The target was an HU family DNA-binding protein from Aeromonas, one of the small proteins that help organize bacterial chromosomes.

Target sequence: MNKRQLVNAVAQQTGTSFDRTQQIIYKALDEIIQEVKRGGEVAIQGFGTFRIQERKARKGRNPATGEEMEIQASRNPVFKASSTFKSAINNDETIG

The starting design was a 63-residue minibinder with the sequence: SHIEELEELKIITELFLFVFEELREDASPEEKKNIDANMEQLESMKDELEEAIEEAKKKEAAQ

Here is the predicted structure of the unmutated complex.
Amino acid sequence: MNKRQLVNAVAQQTGTSFDRTQQIIYKALDEIIQEVKRGGEVAIQGFGTFRIQERKARKGRNPATGEEMEIQASRNPVFKASSTFKSAINNDETIG
Amino acid sequence: SHIEELEELKIITELFLFVFEELREDASPEEKKNIDANMEQLESMKDELEEAIEEAKKKEAAQ
């Protein structure tokens, strides 16, 4: 599914115009991206969490030469699904 | 409803796939490997949601 298809699906489900729906979805995407770039966490109940895992610059060993080298700092986005999400998919209700 | 809840989770999953795609464009090769692993997890979650939605719709129709 591409962004246009997502906007159309949400617009139909909500009874909202395509243009208004697109502005809302694109703003939501931008807010999530900006929060992650700031090193924040985005947590959504029943779905999961999305955060940056930071690794500081550190000394390591060059595997090819065995010599000490500096390993650059990095910022890796990490998503983790919640246990509640897994329960929702499996219909893990007591009567289900 | 349960179907509406699953549909909302599917939309959120799609949004996060786009977030990772955007982050991937400027990522280093090492960062791209991490991003691709997370996108694979999200694609799997989307597939599971689609199956759960279909099952929920069948249960509702059988009533």

The site on the target was largely hydrophobic. Helices contributed L6, V10, L29, I32, I33, F85 and I89, and strands contributed I44, F47, F50 and the stretch from S74 to F79, while K3, K37 and R75 supplied positive charge. The binder met this surface with two helices, the first lying mainly against the target's N-terminal helices and central strands, and the second against its later strand and C-terminal helix. All structures and outcomes described here were computed, and none rested on a binding measurement. Each variant was built from, and compared with, the best design at that point, called the reference.

V19L, in the binder's first helix, made no appreciable predicted difference. Valine had touched target I32, I33 and F50, and the longer leucine exchanged I32 for L29. Nearby, binder E22 and L23 lost nonpolar contacts, while the second helix gained contacts with target V78 and the F79 backbone. The interface seemed rearranged without net benefit, and the starting design remained the reference.

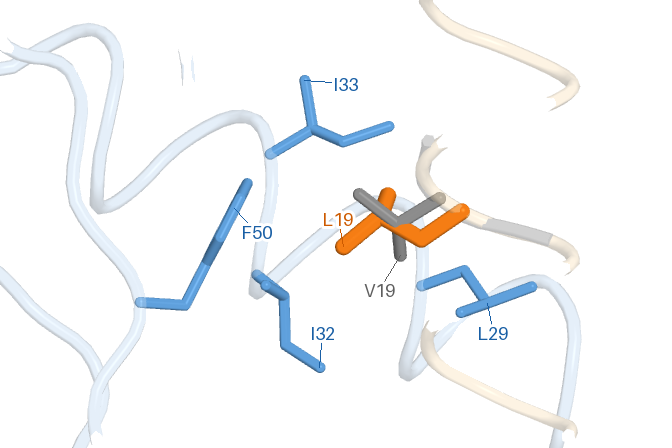
Binder V19L beside target L29, I32, I33 and F50, with the old side chain in gray, the new one in orange and target residues in blue. Throughout, dashed lines are the polar contacts of just the one model drawn; the text counts only contacts that most of the models share.

F20Y+N34T+L42V produced a predicted loss. In the first helix, tyrosine retained target F50 and P77 but gave up the contact with F79. In the second, threonine added a hydrogen bond to target N76, and the smaller valine still reached F79. Poorer packing around that target ring may have outweighed the new bond, although the mutations were not separated.

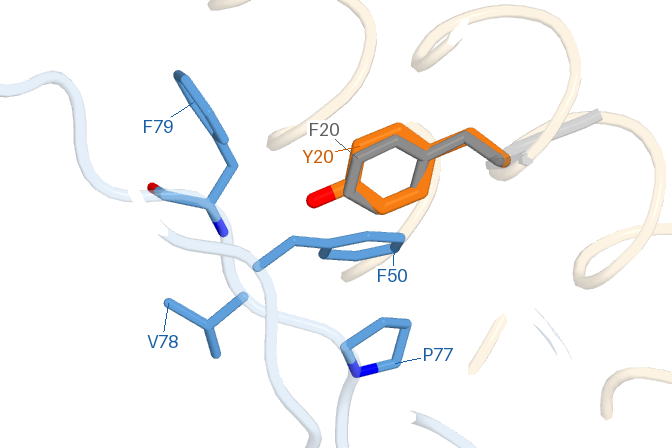
Binder F20Y with target F50, P77, V78 and F79.

F18L+D26E+M45Y gave a predicted gain and became the reference. Leucine preserved the phenylalanine's contacts with target N2, K3, L6 and L29. Further along the first helix, glutamate, one methylene longer than aspartate, formed a salt bridge with target K37 where there had been no stable contact. In the second helix, Y45 kept target F79, A81 and F85 and traded F47 for I89. Both the charge pair and the new ring were plausible contributors, but no mutation could be credited individually.

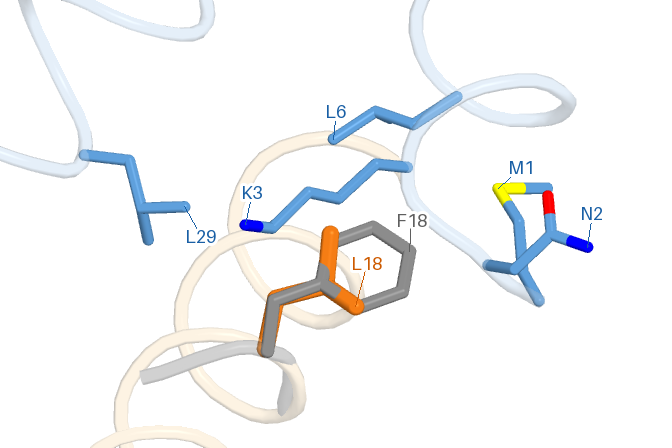
Binder F18L among target M1, N2, K3, L6 and L29.

N38Q, in the second helix, brought a predicted gain and was carried forward. Asparagine had hydrogen-bonded to the target backbone at P77 and F79. Glutamine kept the F79 bond and lay against V78 in place of bonding to P77, suggesting that the longer amide fitted this strand better by combining polar and nonpolar contact.

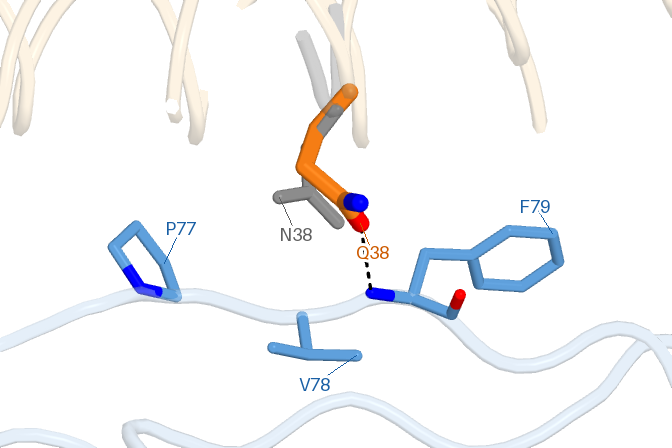
Binder N38Q alongside target P77, V78 and F79.

L23R+Q38E+K59E led to a large predicted loss. Binder L23 had rested against target F50 and P77, whereas arginine placed its positive charge near target R75, and the salt bridge from binder E26 to target K37 disappeared. Binder E38 preserved the glutamine's contacts, and position 59 had no stable partner either way. Repulsion and lost packing at position 23 were the likeliest explanation.

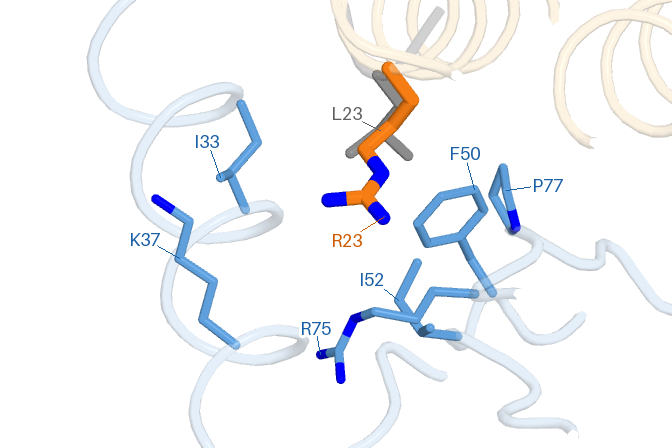
Binder L23R with target K37, F50, R75 and P77 among its neighbors.

For T13F+L18W+V19I, all in the first helix, the result was a large predicted loss. In the reference, T13 only grazed target F47 and F85, L18 lay against the target's N-terminal region and L29, and V19 met target I32 and F50. The variant could not be placed reliably on the target, so crowding by the enlarged side chains remained a conjecture.

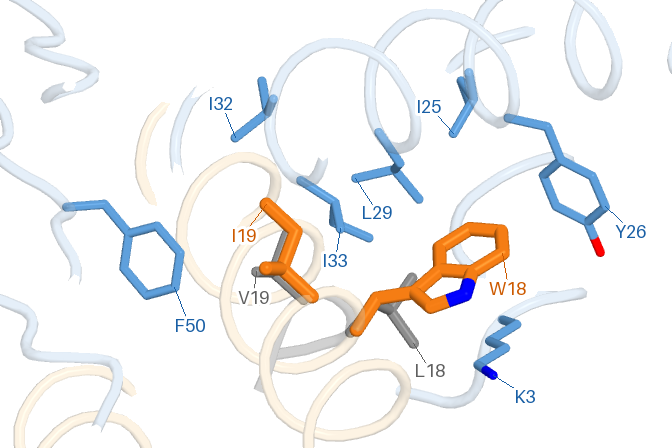
Binder L18W and V19I with target residues including K3, Y26, L29, I32 and F50.

L49F, in the second helix, was enough by itself to cause a large predicted loss. Phenylalanine touched target F85 and I89, as leucine had, but binder L9 lost its contact with F85, while binder H2 gained a hydrogen bond to target N91. The rigid ring may have disturbed the way the two binder helices shared target F85.

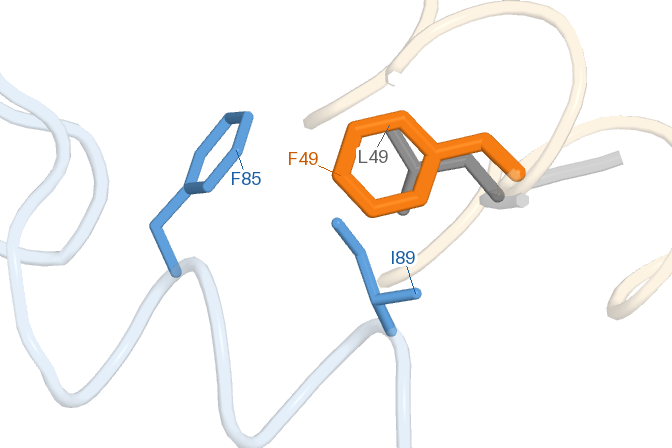
Binder L49F facing target F85 and I89.

L15I+L49I+A52L left the prediction essentially unchanged and was not kept. In the first helix, I15 retained target L29 but lost L6 and I32. In the second, I49 preserved the contacts with target F85 and I89, and L52 reached I89 more fully than alanine had. Opposing effects may have cancelled, and isoleucine at position 49 was tolerated at least in this combination.

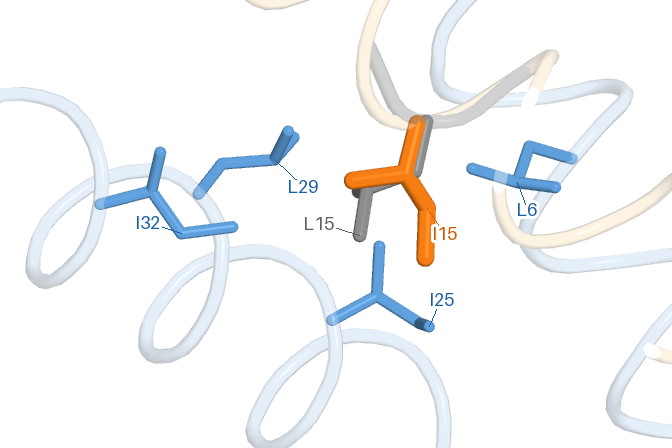
Binder L15I near target L6, I25, L29 and I32.

F16Y+F20Y+N34W yielded neither a predicted gain nor a loss. Binder Y16 added target F79 to its hydrophobic partners, and W34 spread from target N76 onto P77 and V78. Binder Y20 exchanged packing against target F79 for hydrogen bonds to the backbone of P77 and F79, while binder Q38 lost its own bond there. The hydroxyl may simply have taken over a backbone site that was already satisfied.

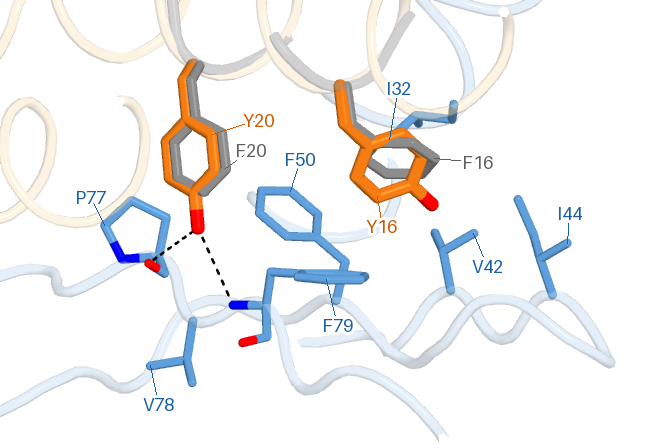
Binder F16Y and F20Y with target residues including I32, I44, F50, P77 and F79.

E30Y, early in the second helix, was neutral in the prediction and was not adopted. Glutamate had lacked a stable partner, whereas tyrosine leaned against target S74; elsewhere, binder L18 lost target L29. Covering a small polar residue apparently offered little net advantage.

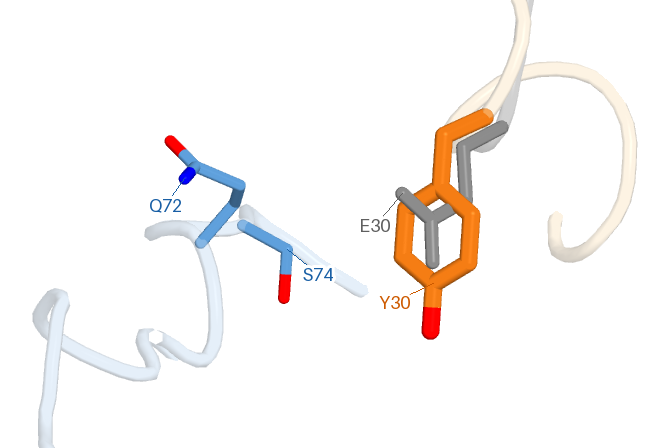
Binder E30Y beside target Q72 and S74.

L9G+L23I+E55V incurred a large predicted loss. Binder L9 had lain against target F47 and F85, which glycine scarcely reached, and I23 shifted from target F50 and P77 to V36. Position 55 made no lasting contact before or after. Weakened packing at both ends of the first helix was a reasonable explanation, perhaps compounded by glycine's tendency to destabilize helices.

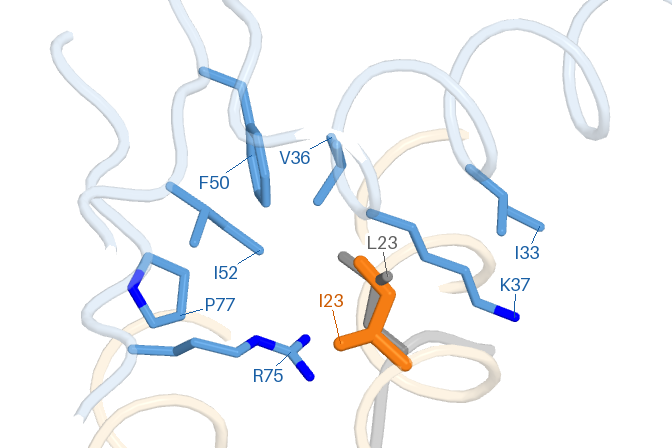
Binder L23I with target V36, F50, P77 and surrounding residues.

With L23E+N34S+L49E, the design suffered a predicted loss. Binder E23 kept target P77 but lost F50, and the short S34 gave up a hydrogen bond to the target P77 backbone and only brushed N76. Binder E49 still met target F85 and I89. Holding carboxylates against nonpolar surfaces probably carried a desolvation cost, although its share of the loss was unresolved.

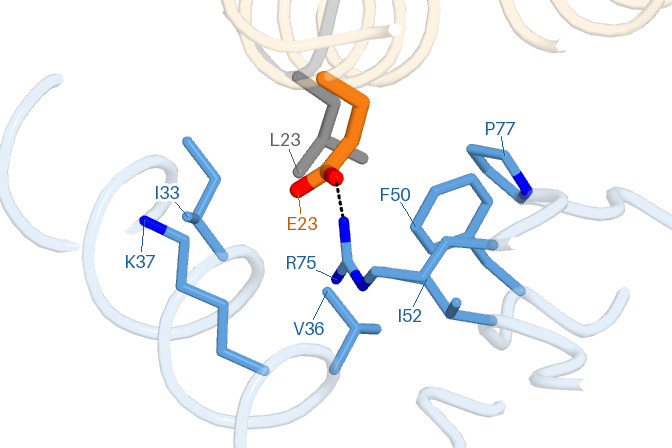
Binder L23E amid target residues including K37, F50, R75 and P77.

L18W+E48Y+L49M resulted in a large predicted loss. Tryptophan kept target K3, L6 and L29 and exchanged N2 for Y26, while binder Y48 still met target I89 and M49 still met F85 and I89. These contacts did not explain the outcome. Both variants containing W18 fared very poorly, which cast suspicion on its bulk without isolating it.

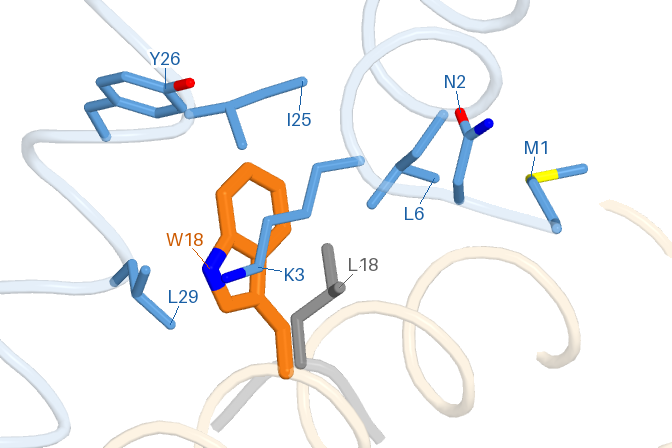
Binder L18W with target N2, K3, L6, Y26, L29 and their neighbors.

A52L alone had no clear predicted effect, and the reference stood. Leucine turned a marginal contact with target I89 into a fuller one, but binder L6 lost its contact with target A88, possibly offsetting the added packing.

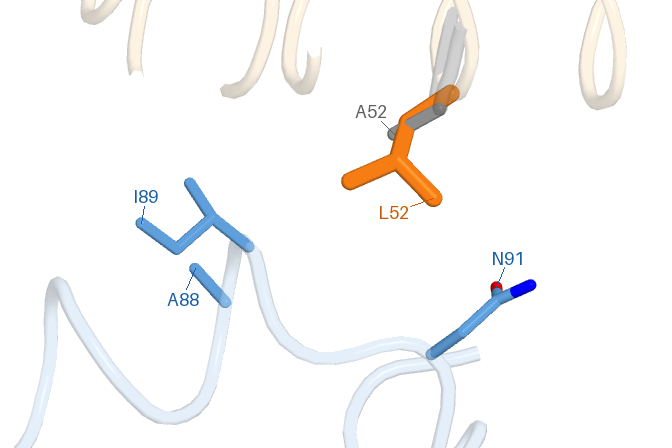
Binder A52L next to target A88, I89 and N91.

F20S+E22D+E31R came with a large predicted loss. Phenylalanine had sat among target F50, P77 and F79, whereas serine retained only a faint contact with F50. Binder D22 formed a salt bridge with target K37 in place of K3. Binder R31 kept its hydrogen bond to the backbone of target R75 but brought like charges together. Removal of the ring and the new repulsion could both have contributed.

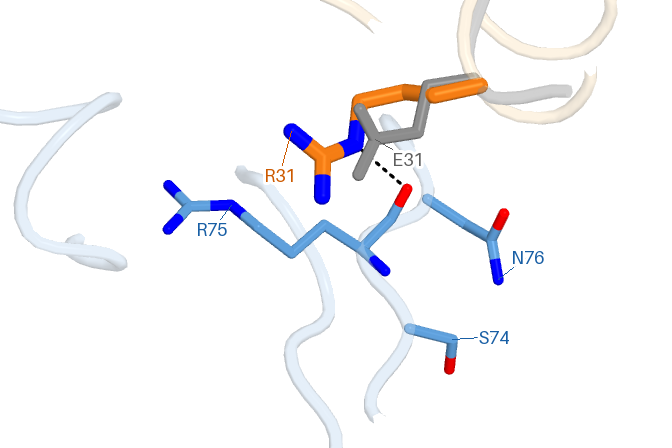
Binder E31R alongside target S74, R75 and N76.

I12L+E30Y+A52L delivered a predicted gain and became the reference. In the first helix, L12 touched the same target residues as isoleucine, I44 and F47, while Y30 added target S74 and L52 settled against target I89. Because E30Y and A52L had each been neutral alone, the gain could have reflected a better fit of leucine at position 12 or a joint effect. The contacts did not distinguish these possibilities.

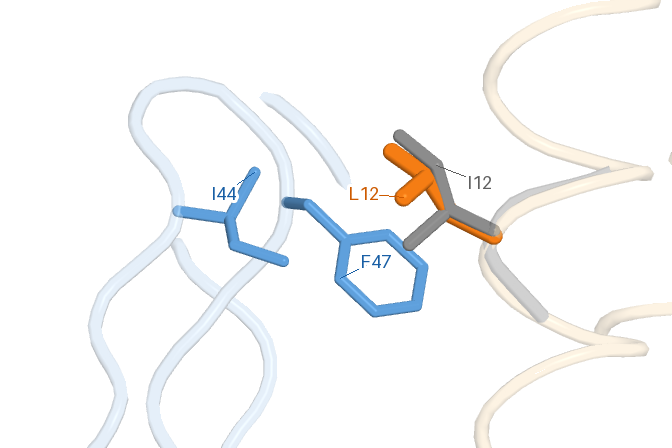
Binder I12L against target I44 and F47.

F20L+E48M+L49Y showed a large predicted loss. Binder L20 retained target F50 and P77 but no longer reached F79, and M48 stayed against target I89. Binder Y49 kept the leucine's partners, adding target A88 and a hydrogen bond to the F85 backbone. The outcome was consistent with the poor tolerance of a ring seen with L49F, though reduced packing at position 20 may also have mattered.

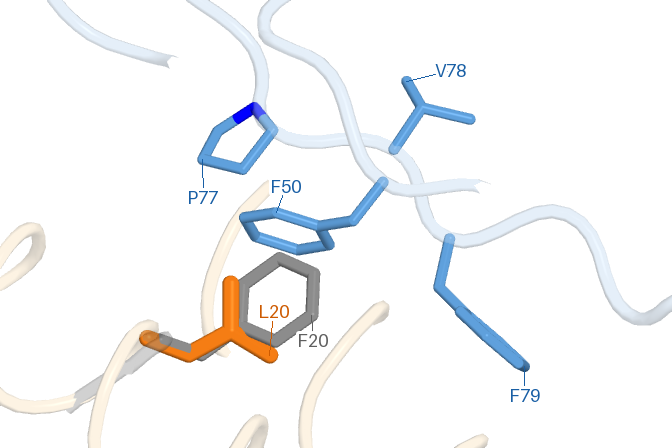
Binder F20L near target F50, P77, V78 and F79.

F16L was predicted to be about level with the reference and was not retained. Leucine kept target F47 and F50, lost I32 and I44, and picked up F79, while binder L18 regained target L29. This broad hydrophobic patch seemed able to accommodate more than one side-chain shape.

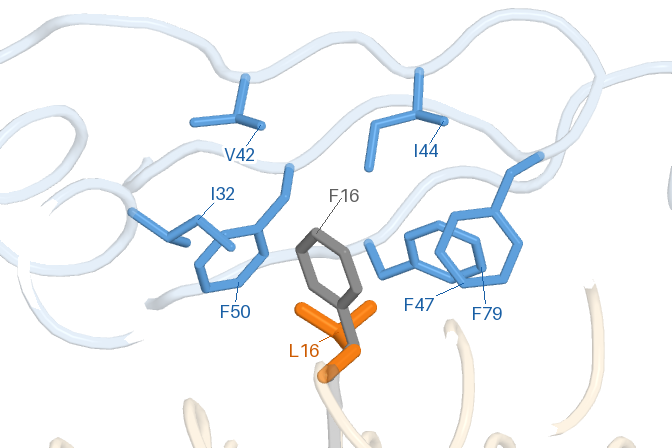
Binder F16L among target I32, V42, I44, F47, F50 and F79.

E7Y, near the start of the first helix, brought no evident predicted change and was set aside. Tyrosine rested against target Q13, which glutamate had only skimmed, but this peripheral contact with a polar residue apparently added little.

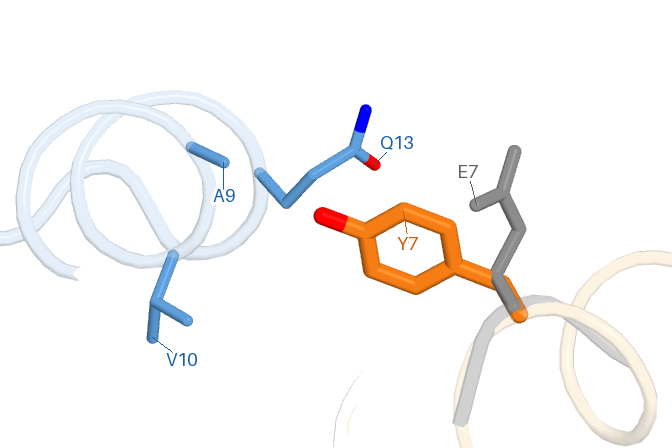
Binder E7Y beside target A9, V10 and Q13.

The best design overall therefore carried I12L+F18L+D26E+E30Y+N38Q+M45Y+A52L. It represented a large predicted gain over the starting design, and its interface was modelled with confidence.

Final sequence: SHIEELEELKILTELFLLVFEELREEASPYEKKNIDAQMEQLESYKDELEELIEEAKKKEAAQ

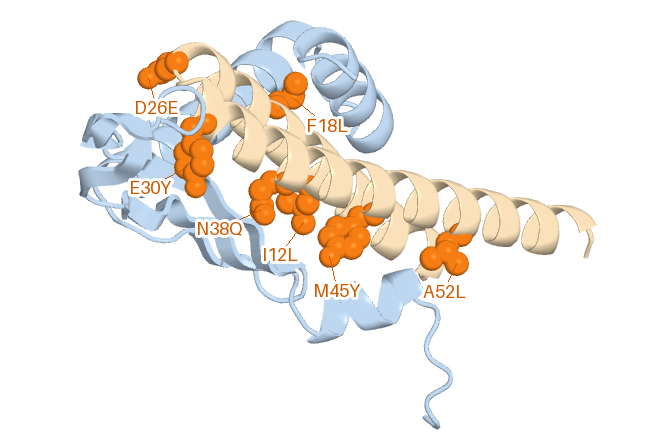
The whole final complex, with the target in pale blue, the binder in pale orange and the side chains that differ from the start as orange spheres.

Taken together, the predictions favored a continuous hydrophobic face on the binder's first helix, formed by L9, L12, L15, F16, L18, V19, F20 and L23. Position 20 appeared best served by an aromatic ring among target F50, P77 and F79, and positions 9, 18 and 23 by leucine, although this evidence came from combined mutations. Positions 16 and 19 were more permissive, each accepting leucine. On the second helix, the favored arrangement set Y45, L49 and L52 around target F85 and I89, with a branched aliphatic side chain at position 49.

Around this core, the predictions favored polar side chains long enough to reach specific partners, most clearly binder Q38 at the backbone of target F79. The best design also paired binder E22 and E26 with target K3 and K37, and bonded binder E31 and N34 to the target's strand backbone. Isolated tyrosines at the rim offered no predicted benefit. The clearest feature to avoid was an aromatic ring at binder position 49. Less directly, the predictions argued against tryptophan at 18, very small residues at 9 or 20, carboxylates at 23 or 49, and positive charge near target R75.